Scientist: A phenylalanine sits on one strand of our target, a DUF4136 domain-containing protein, and a nanobody is modelled against it.

The target sequence is MMRQGFKILLLLSALTVAACAKTFEADVARFHRLEQPAGKSITIMPIDPEKKGSLEFEQYASLVRAQLIDAGYRPTEDNADIRVELDWLVSDGREKIFSRPGYYGGYPYYGGSFYHPYGFRSGFGHGFGGHGFGGYGYGYGGYGGSDVYSVTVYSVRLTLAMLNPQDEVLFEGRADTTLSNTNLPEAMPYLVQAMFSEFPGESGKSQRVELELPKGEDIGY

The starting nanobody is AVQLQASGGGFVQPGGSLRLSCAASGFTIDGYVMGWFRQAPGKEREFVSYILVLTERTYYEDSVKGRFTISRDNSKNTVYLQMNSLRAEDTATYYCAAAGALTNLRKPENAAYWGQGTQVTVSS

Predicted complex (target, then binder):
């Protein structure tokens, strides 16, 4: 009983810590047949020719390079044992619709717009905010209604491939996350860190990687 | 059982467009290599394009680069070949193929699974 209580307490403590601290989350999937690095040389290149030579590419490539060095690879400018190809994509923004206890505004509604004939999607980019309805903290427990609001979210994908000189793919990886803004340079270090979590990982295994953010840091997650 | 169902072939004039579809059943395409080959009468089956579904890394035969685009839709378990600026020499039976992760699917012998062909005819 004490060991079961201890396990439950530890689980509750872990959940409490996770609830109190912001985490960066990414879905990571990798397939590979990598051998030990053994100091093999690497070079990092873009897939998209429009990214070639860009400062943004070089910034993100430096993050990947640092991770590969830590994994036991050696960067080189020429004739690398392994060519590393790096790319990323950011989706168009999309609305993610939420509901919260609404104010008593004369119309009943249910986290959606079934009772609003004019297309709630186009009118709810911000949701219904704090209008003065007598209960100015939106404490509408007695009224039964709810406010609908939305947040624009962006899907971000990082892709990585490692190829030998014969253009055989030795590693491919994908890391996906969702951001509430497009401050990609602030988020990319965490997305790269997630890609390299327990690198190279078990081939064919998908996992959700959670990384703790420093307190007070807001990267749009 | 694993099945690949190719569709979308047809008759089209030079300069026209077609989109081929390859719907997979019996496995999920995520993590596989999916591709297209074609075979004209009296010729050997030749590589057209393939995709590493996980990362959408793509490969094309030189004569189709810039004209053909391979893509995938994991929610439909389907791979597509968008063929633009079609030419008479693109006339062939097109075959969908699948292989395990990281397979170089440029050679037909590296395919693990084949679909039935769909005919593409480009003629005036």
């Amino acid at each position: 009983m004490m060991r079961q209580g201890f396990k439950i307490l530890l689980l509750l403590s872990a959940l409490t810590v996770a609830a109190c601290a912001k985490t960066f989350e990414a879905d990571v999937a990798r397939f590979h047949r990598l051998e030990q690095p053994a100091g093999k040389s690497i070079t990092i290149m873009p897939i998209d020719p429009e990214k070639k030579g860009s400062l943004e590419f070089e910034q993100y490539a430096s993050l990947v390079r640092a991770q590969l060095i830590d994994a036991g690879y050696r960067p080189t400018e020429d004739n690398a044992d392994i060519r590393v190809e790096l790319d990323w994509l950011v989706s168009d923004g999309r609305e993610k619709i939420f509901s919260r206890p609404g104010y008593y505004g004369g119309y009943p509604y249910y986290g959606g717009s079934f009772y609003h004939p004019y297309g709630f999607r186009s009118g709810f980019g911000h949701g219904f905010g704090g209008h003065g309805f007598g209960g100015y903290g939106y404490g509408y427990g007695g009224y039964g209604g709810s406010d609908v609001y939305s947040v624009t979210v962006y899907s971000v994908r990082l892709t990585l491939a490692m190829l030998n000189p014969q253009d055989e793919v030795l590693f491919e990886g994908r890391a996906d996350t969702t951001l509430s803004n497009t401050n990609l340079p602030e988020a990319m270090p965490y997305l790269v860190q997630a890609m390299f979590s327990e690198f190279p990982g078990e081939s064919g295994k998908s996992q959700r990687v959670e990384l703790e953010l420093p307190k007070g840091e807001d990267i749009g997650y | 059982a694993v099945q690949l169902q190719a569709s979308g072939g047809g008759f089209v004039q030079p300069g026209g467009s077609l989109r081929l579809s390859c719907a997979a059943s019996g496995f999920t395409i995520d993590g596989y290599v999916m591709g297209w080959f074609r075979q004209a009468p009296g010729k050997e089956r030749e590589f057209v394009s393939y995709i590493l579904v996980l990362t959408e890394r793509t490969y094309y035969e030189d004569s189709v680069k810039g004209r053909f685009t391979i893509s995938r839709d994991n929610s439909k378990n389907t791979v597509y070949l968008q063929m633009n600026s079609l030419r008479a020499e693109d006339t062939a039976t097109y075959y969908c193929a699948a292989a395990g992760a990281l397979t170089n699917l440029r050679k037909p012998e590296n395919a693990a699974y084949w679909g039935q062909g769909t005919q593409v005819t480009v003629s005036s």

How do they meet?

Colleague: Every structure and binding effect here comes from prediction rather than measurement. Numbering runs sequentially along each chain, with no antibody scheme, so that phenylalanine is target F31. Binder L54 in CDR2 and A101 and L102 in CDR3 lie against it. Binder L52 and T55 meet target E172, while binder D30, E56 and R57 form salt bridges with target R174, R157 and E85, respectively.

Scientist: The starting design is our incumbent, the best so far. Is G31I in CDR1 an improvement or a regression?

Colleague: A large predicted regression. Binder G31 only grazes target F31, and with isoleucine the nanobody has no reliable placement. A bulky, branched side chain may not fit where glycine sits, though there are no new contacts to confirm that.

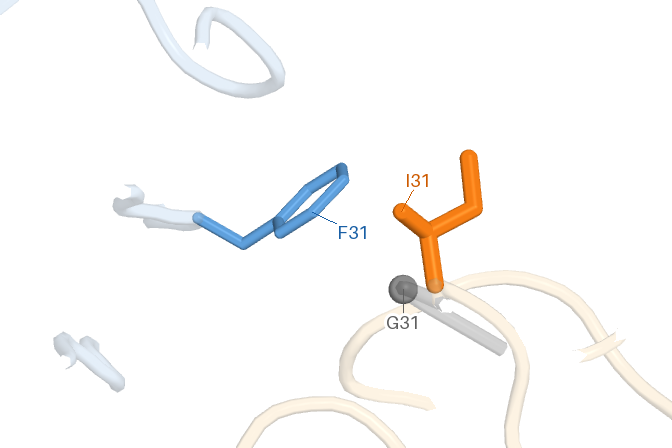
The G31I swap beside target F31, with the old side chain gray, the new one orange and target residues blue. These views use one predicted model apiece and draw its polar contacts as dashes; some don't hold up in repeat predictions, and the text doesn't count them.

Scientist: Does L54H in CDR2 make the nanobody bind better?

Colleague: No, it is predicted to bind far worse. Binder L54 rests against target A29, F31, E172 and R174, with a backbone hydrogen bond to R174. The mutant has no dependable pose. Histidine is flat and more polar, so it probably replaces leucine's nonpolar packing poorly.

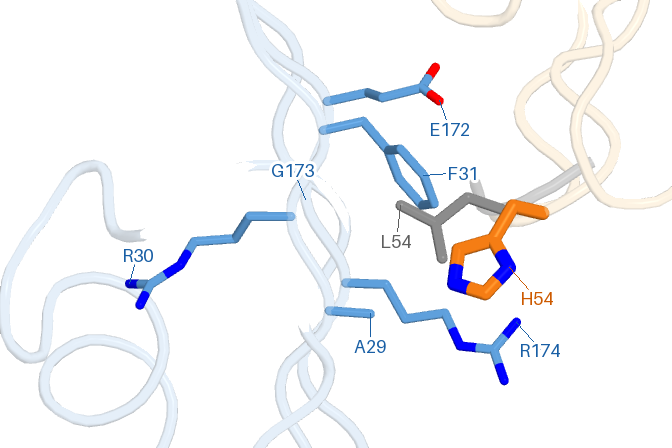
The L54H swap among target A29, F31, E172 and R174.

Scientist: Would you expect L54I, T55R and Y59H together, all in CDR2, to help engagement?

Colleague: No, they are expected to hinder it badly. Besides reshaping binder L54, this removes T55, which touches target T159, E172 and G173 and hydrogen bonds to E172. Binder Y59 merely brushes target L163 and V169. The mutant cannot be placed with confidence. Arginine may be too long for threonine's spot, but no single swap can take the blame.

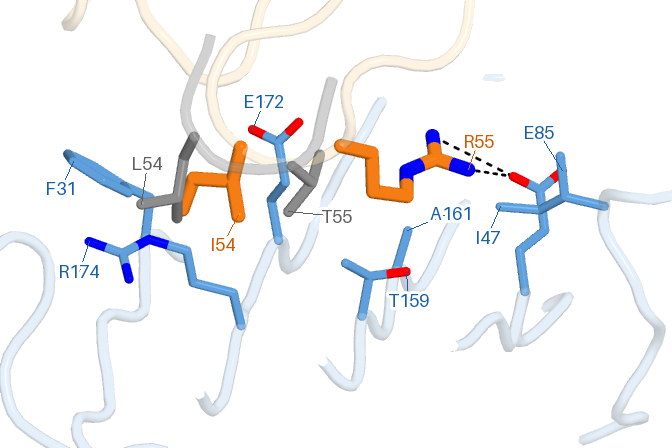
The L54I and T55R swaps with target F31, T159, E172 and R174.

Scientist: Is L102N in CDR3 a step forward or back for binding?

Colleague: A long step back, by prediction. Binder L102 nestles against target F31, H32, R33, V169 and E172, whereas the asparagine mutant finds no convincing pose. Burying an amide costs it its bonds to water, and this patch likely offers little in return.

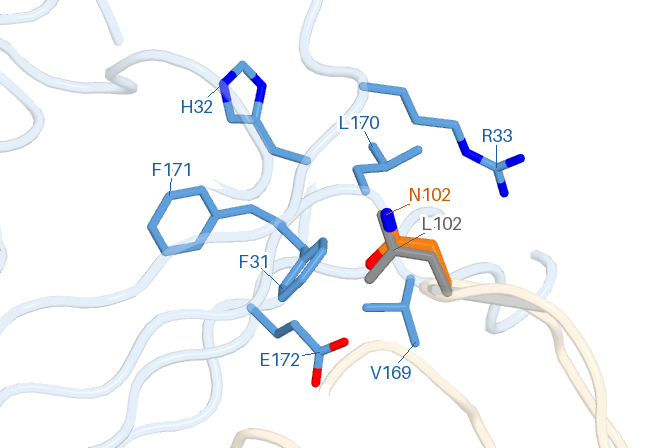
The L102N swap with target F31, H32, R33, V169 and E172.

Scientist: Does A101P, next door, improve binding?

Colleague: Yes, predicted binding goes up, and this mutant becomes the incumbent. Alanine and proline both lie against target F31, so the contacts alone don't explain the gain. Proline restricts the backbone and may hold CDR3 in a shape that suits the site.

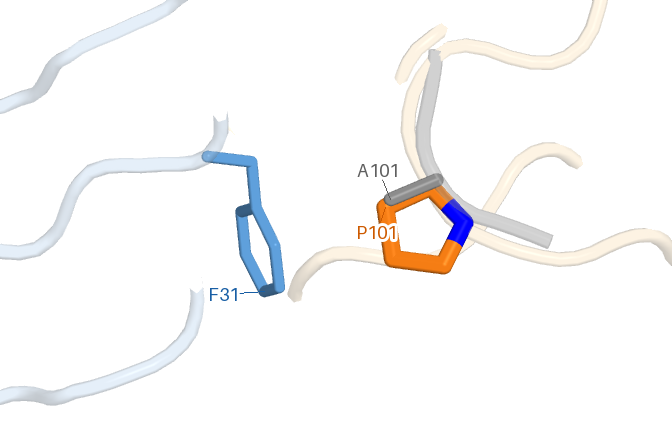
The A101P swap beside target F31.

Scientist: Should T55A help the nanobody engage?

Colleague: No, modelled engagement is much poorer. In the incumbent, T55 contacts target T159 and E172 and hydrogen bonds to the latter. Alanine lacks the hydroxyl and some of the bulk, and no trustworthy pose emerges. Losing a polar partner for that glutamate is a plausible cause.

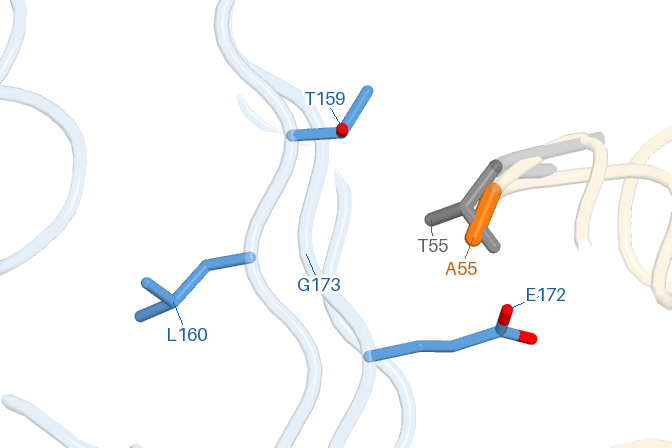
The T55A swap, overlaid on the earlier design's pose, with target T159, L160, E172 and G173.

Scientist: Is P101F an improvement or a regression over the incumbent?

Colleague: A severe computed regression. Binder P101 leans on target F31, but a phenylalanine there leaves the nanobody's position uncertain. Aromatic rings can stack, given room. Since alanine and proline are both accommodated, I infer that this spot needs something compact.

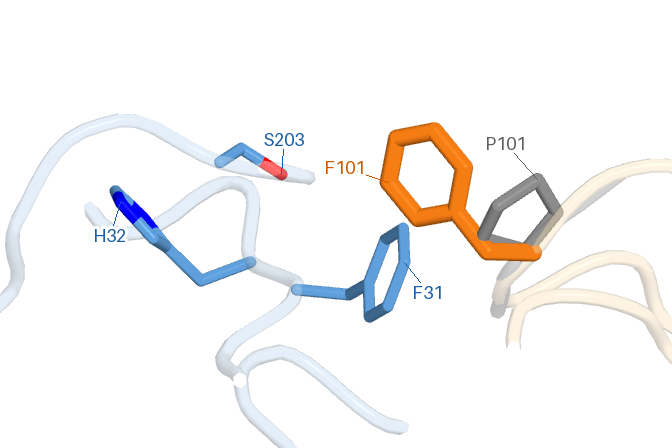
The P101F swap with target F31, H32 and S203.

Scientist: Does G31T make it bind better?

Colleague: Yes, computed binding rises, so the incumbent now carries G31T and A101P. Where glycine skims target F31 and E172, threonine settles against F31. Binder V53 gains contact with F31 and a backbone hydrogen bond to E172, and binder L54 reaches target R30. Meanwhile, target R174 loses its salt bridge with binder D30 and its backbone hydrogen bond with L54, and binder R72 is no longer near the similarly positive target R157.

Threonine is branched like isoleucine, but smaller and more polar, which may let it fit. Isoleucine appears only without A101P, though, so the comparison is imperfect.

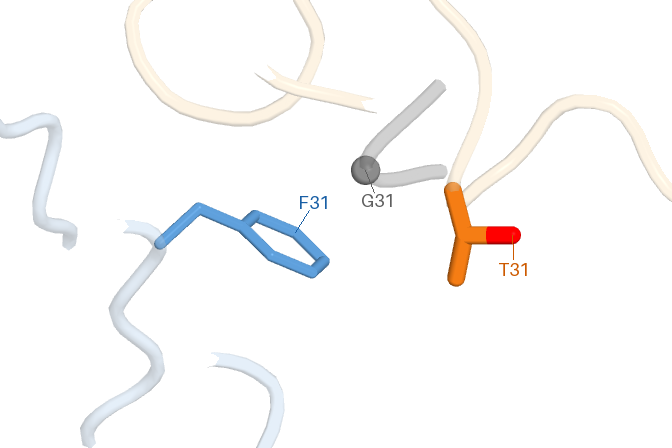
The G31T swap beside target F31.

Scientist: Would you expect T55Y to help?

Colleague: No, it is expected to hinder engagement greatly. Binder T55 now sits against target T159 and E172, hydrogen bonding to E172 through both backbone and side chain. The tyrosine mutant has no settled placement. It keeps a hydroxyl, but at the far end of a large ring. Taken with alanine, that suggests both size and hydroxyl position matter.

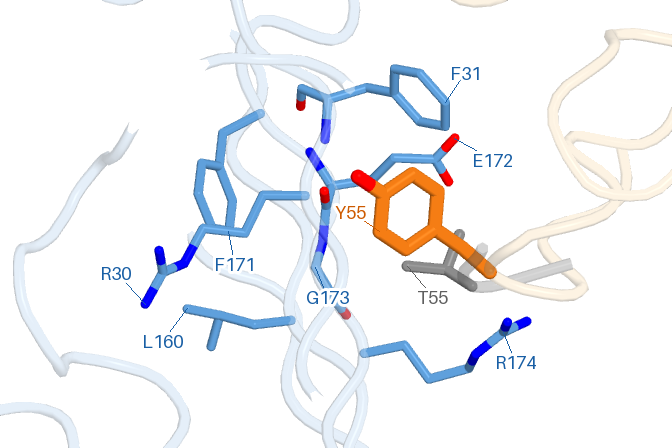
The T55Y swap, overlaid on the earlier design's pose, with target F31, E172, G173 and R174.

Scientist: Taken together, are T31G, G100D and P101A a gain or a loss?

Colleague: A large predicted loss. Binder G31 again only grazes target F31, A101 still touches it, and CDR3 position 100 has no lasting contact as either glycine or aspartate. The nanobody shifts. Its V53 loses target F31 and the backbone bond to E172, and its L54 loses R30. Binder L102 picks up E172, but binder R72 approaches the positive target R157 and R174. Undoing two favorable swaps probably contributes, while the effect of G100D can't be separated.

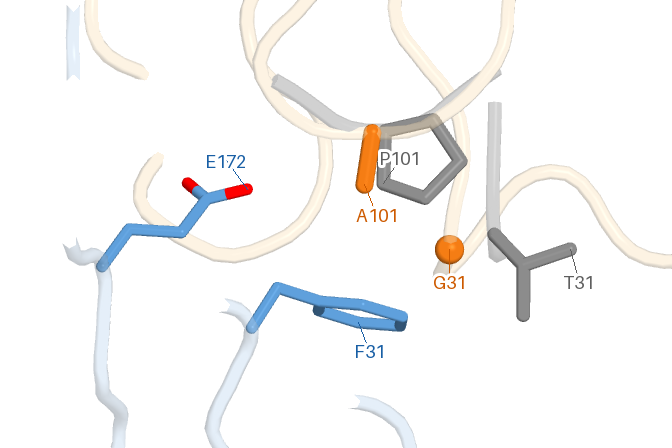
The P101A and T31G swaps with target F31 and E172.

Scientist: Does V53E in CDR2 strengthen binding?

Colleague: No, modelled binding is far weaker. Glutamate keeps valine's contact with target F31 and touches E172, but the backbone hydrogen bond to E172 disappears and the negative charges end up close together. Their repulsion likely outweighs the contact that binder L102 gains with E172.

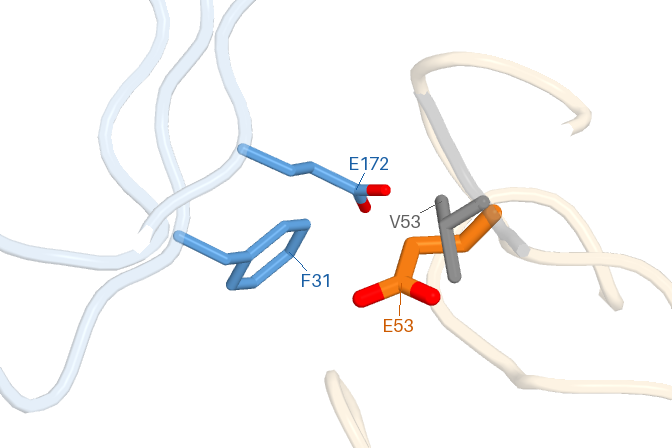
The V53E swap with target F31 and E172.

Scientist: Would V53P, Y59W and K107R together help it engage?

Colleague: Yes, they are predicted to help, and all three pass into the incumbent. Binder P53 gives up valine's backbone hydrogen bond but fits against target F31 and E172 without adding charge. Where Y59 only skirts target L163, V169 and D167, W59 lies against the first two and hydrogen bonds to D167. Tryptophan's broad ring and NH group seem suited to a greasy patch with an acidic edge.

Position 107 in CDR3 makes no stable contact either way, and binder R57 loses a salt bridge with target D167. The gain belongs to the combination, since no mutant isolates these swaps.

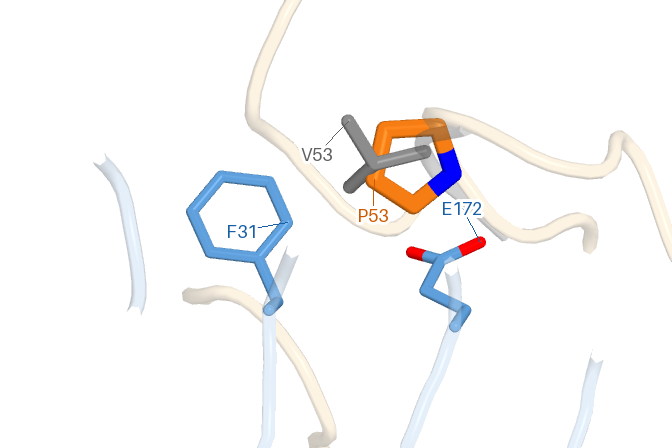
The V53P swap with target F31 and E172.

Scientist: For binding, is L102W an improvement or a regression?

Colleague: A large regression in the predictions. Tryptophan touches target F31, H32, R33 and V169 just as leucine does, but the backbone hydrogen bond to R33 is gone. The bigger ring may push the loop out of bonding position. Alongside asparagine, it suggests that this spot selects for shape as well as nonpolar character.

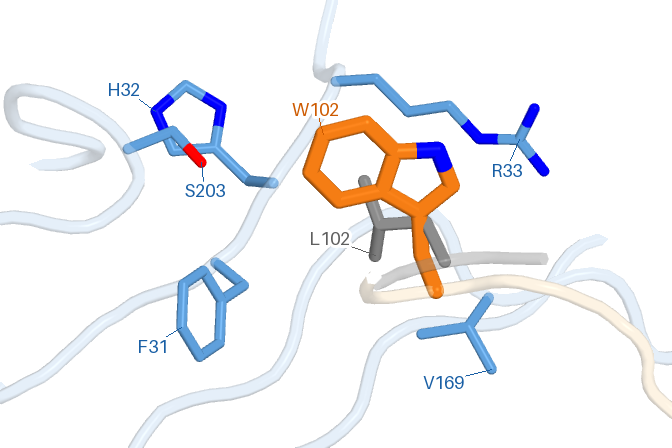
The L102W swap with target F31, H32, R33 and V169.

Scientist: Does L52K in CDR2 make it bind better?

Colleague: No, predicted binding falls sharply. Binder L52 rests on target V169 and E172, and with lysine no credible pose is found. Lysine might seem a partner for E172, but it probably brings charge into a sheltered spot beside V169 that suits leucine.

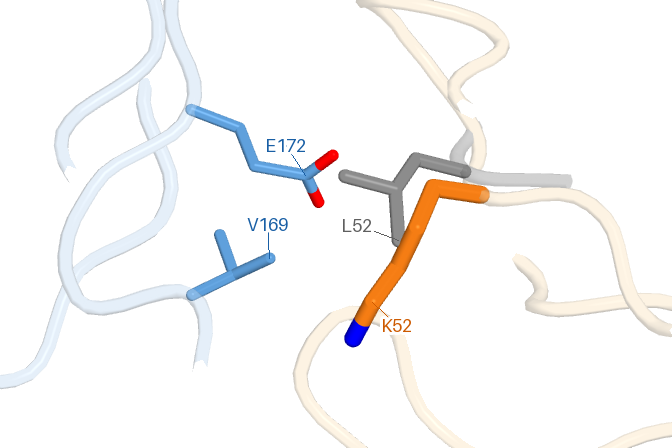
The L52K swap with target V169 and E172.

Scientist: Which design comes out best overall?

Colleague: The incumbent with G31T, V53P, Y59W, A101P and K107R. It is predicted to bind far better than the start, and its interface is modelled with confidence.

Its sequence is AVQLQASGGGFVQPGGSLRLSCAASGFTIDTYVMGWFRQAPGKEREFVSYILPLTERTWYEDSVKGRFTISRDNSKNTVYLQMNSLRAEDTATYYCAAAGPLTNLRRPENAAYWGQGTQVTVSS

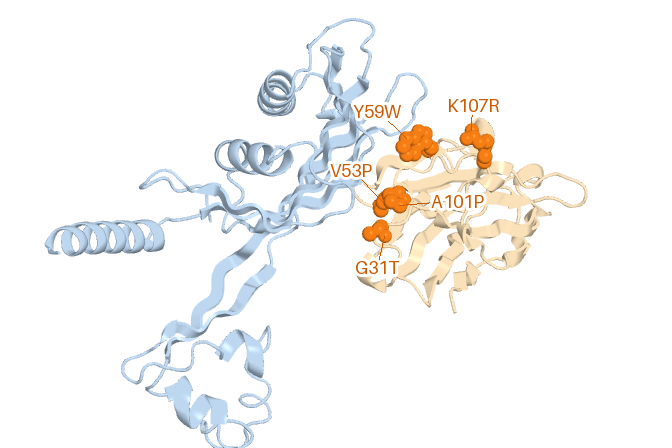
The whole final complex, with the target pale blue, the binder pale orange and side chains that differ from the start as orange spheres.

Scientist: So what does this target want from a binder?

Colleague: The predictions favor closely fitted, uncharged side chains around target F31: threonine at binder position 31, compact proline at 101, and leucines at 54 and 102, with L102 also making a backbone bond to target R33. Around target E172, they favor leucine at binder position 52 and a small hydrogen-bonding threonine at 55. Proline at 53 and a tryptophan at 59 reaching target L163, V169 and D167 are favored as part of a combination. Binder R57 keeps its salt bridge with target E85, despite target R83 nearby.

They argue against bulky replacements at binder positions 31, 55, 101 and 102, polar or charged substitutes for the interface leucines, stripping the hydroxyl from T55, and placing an acid beside target E172.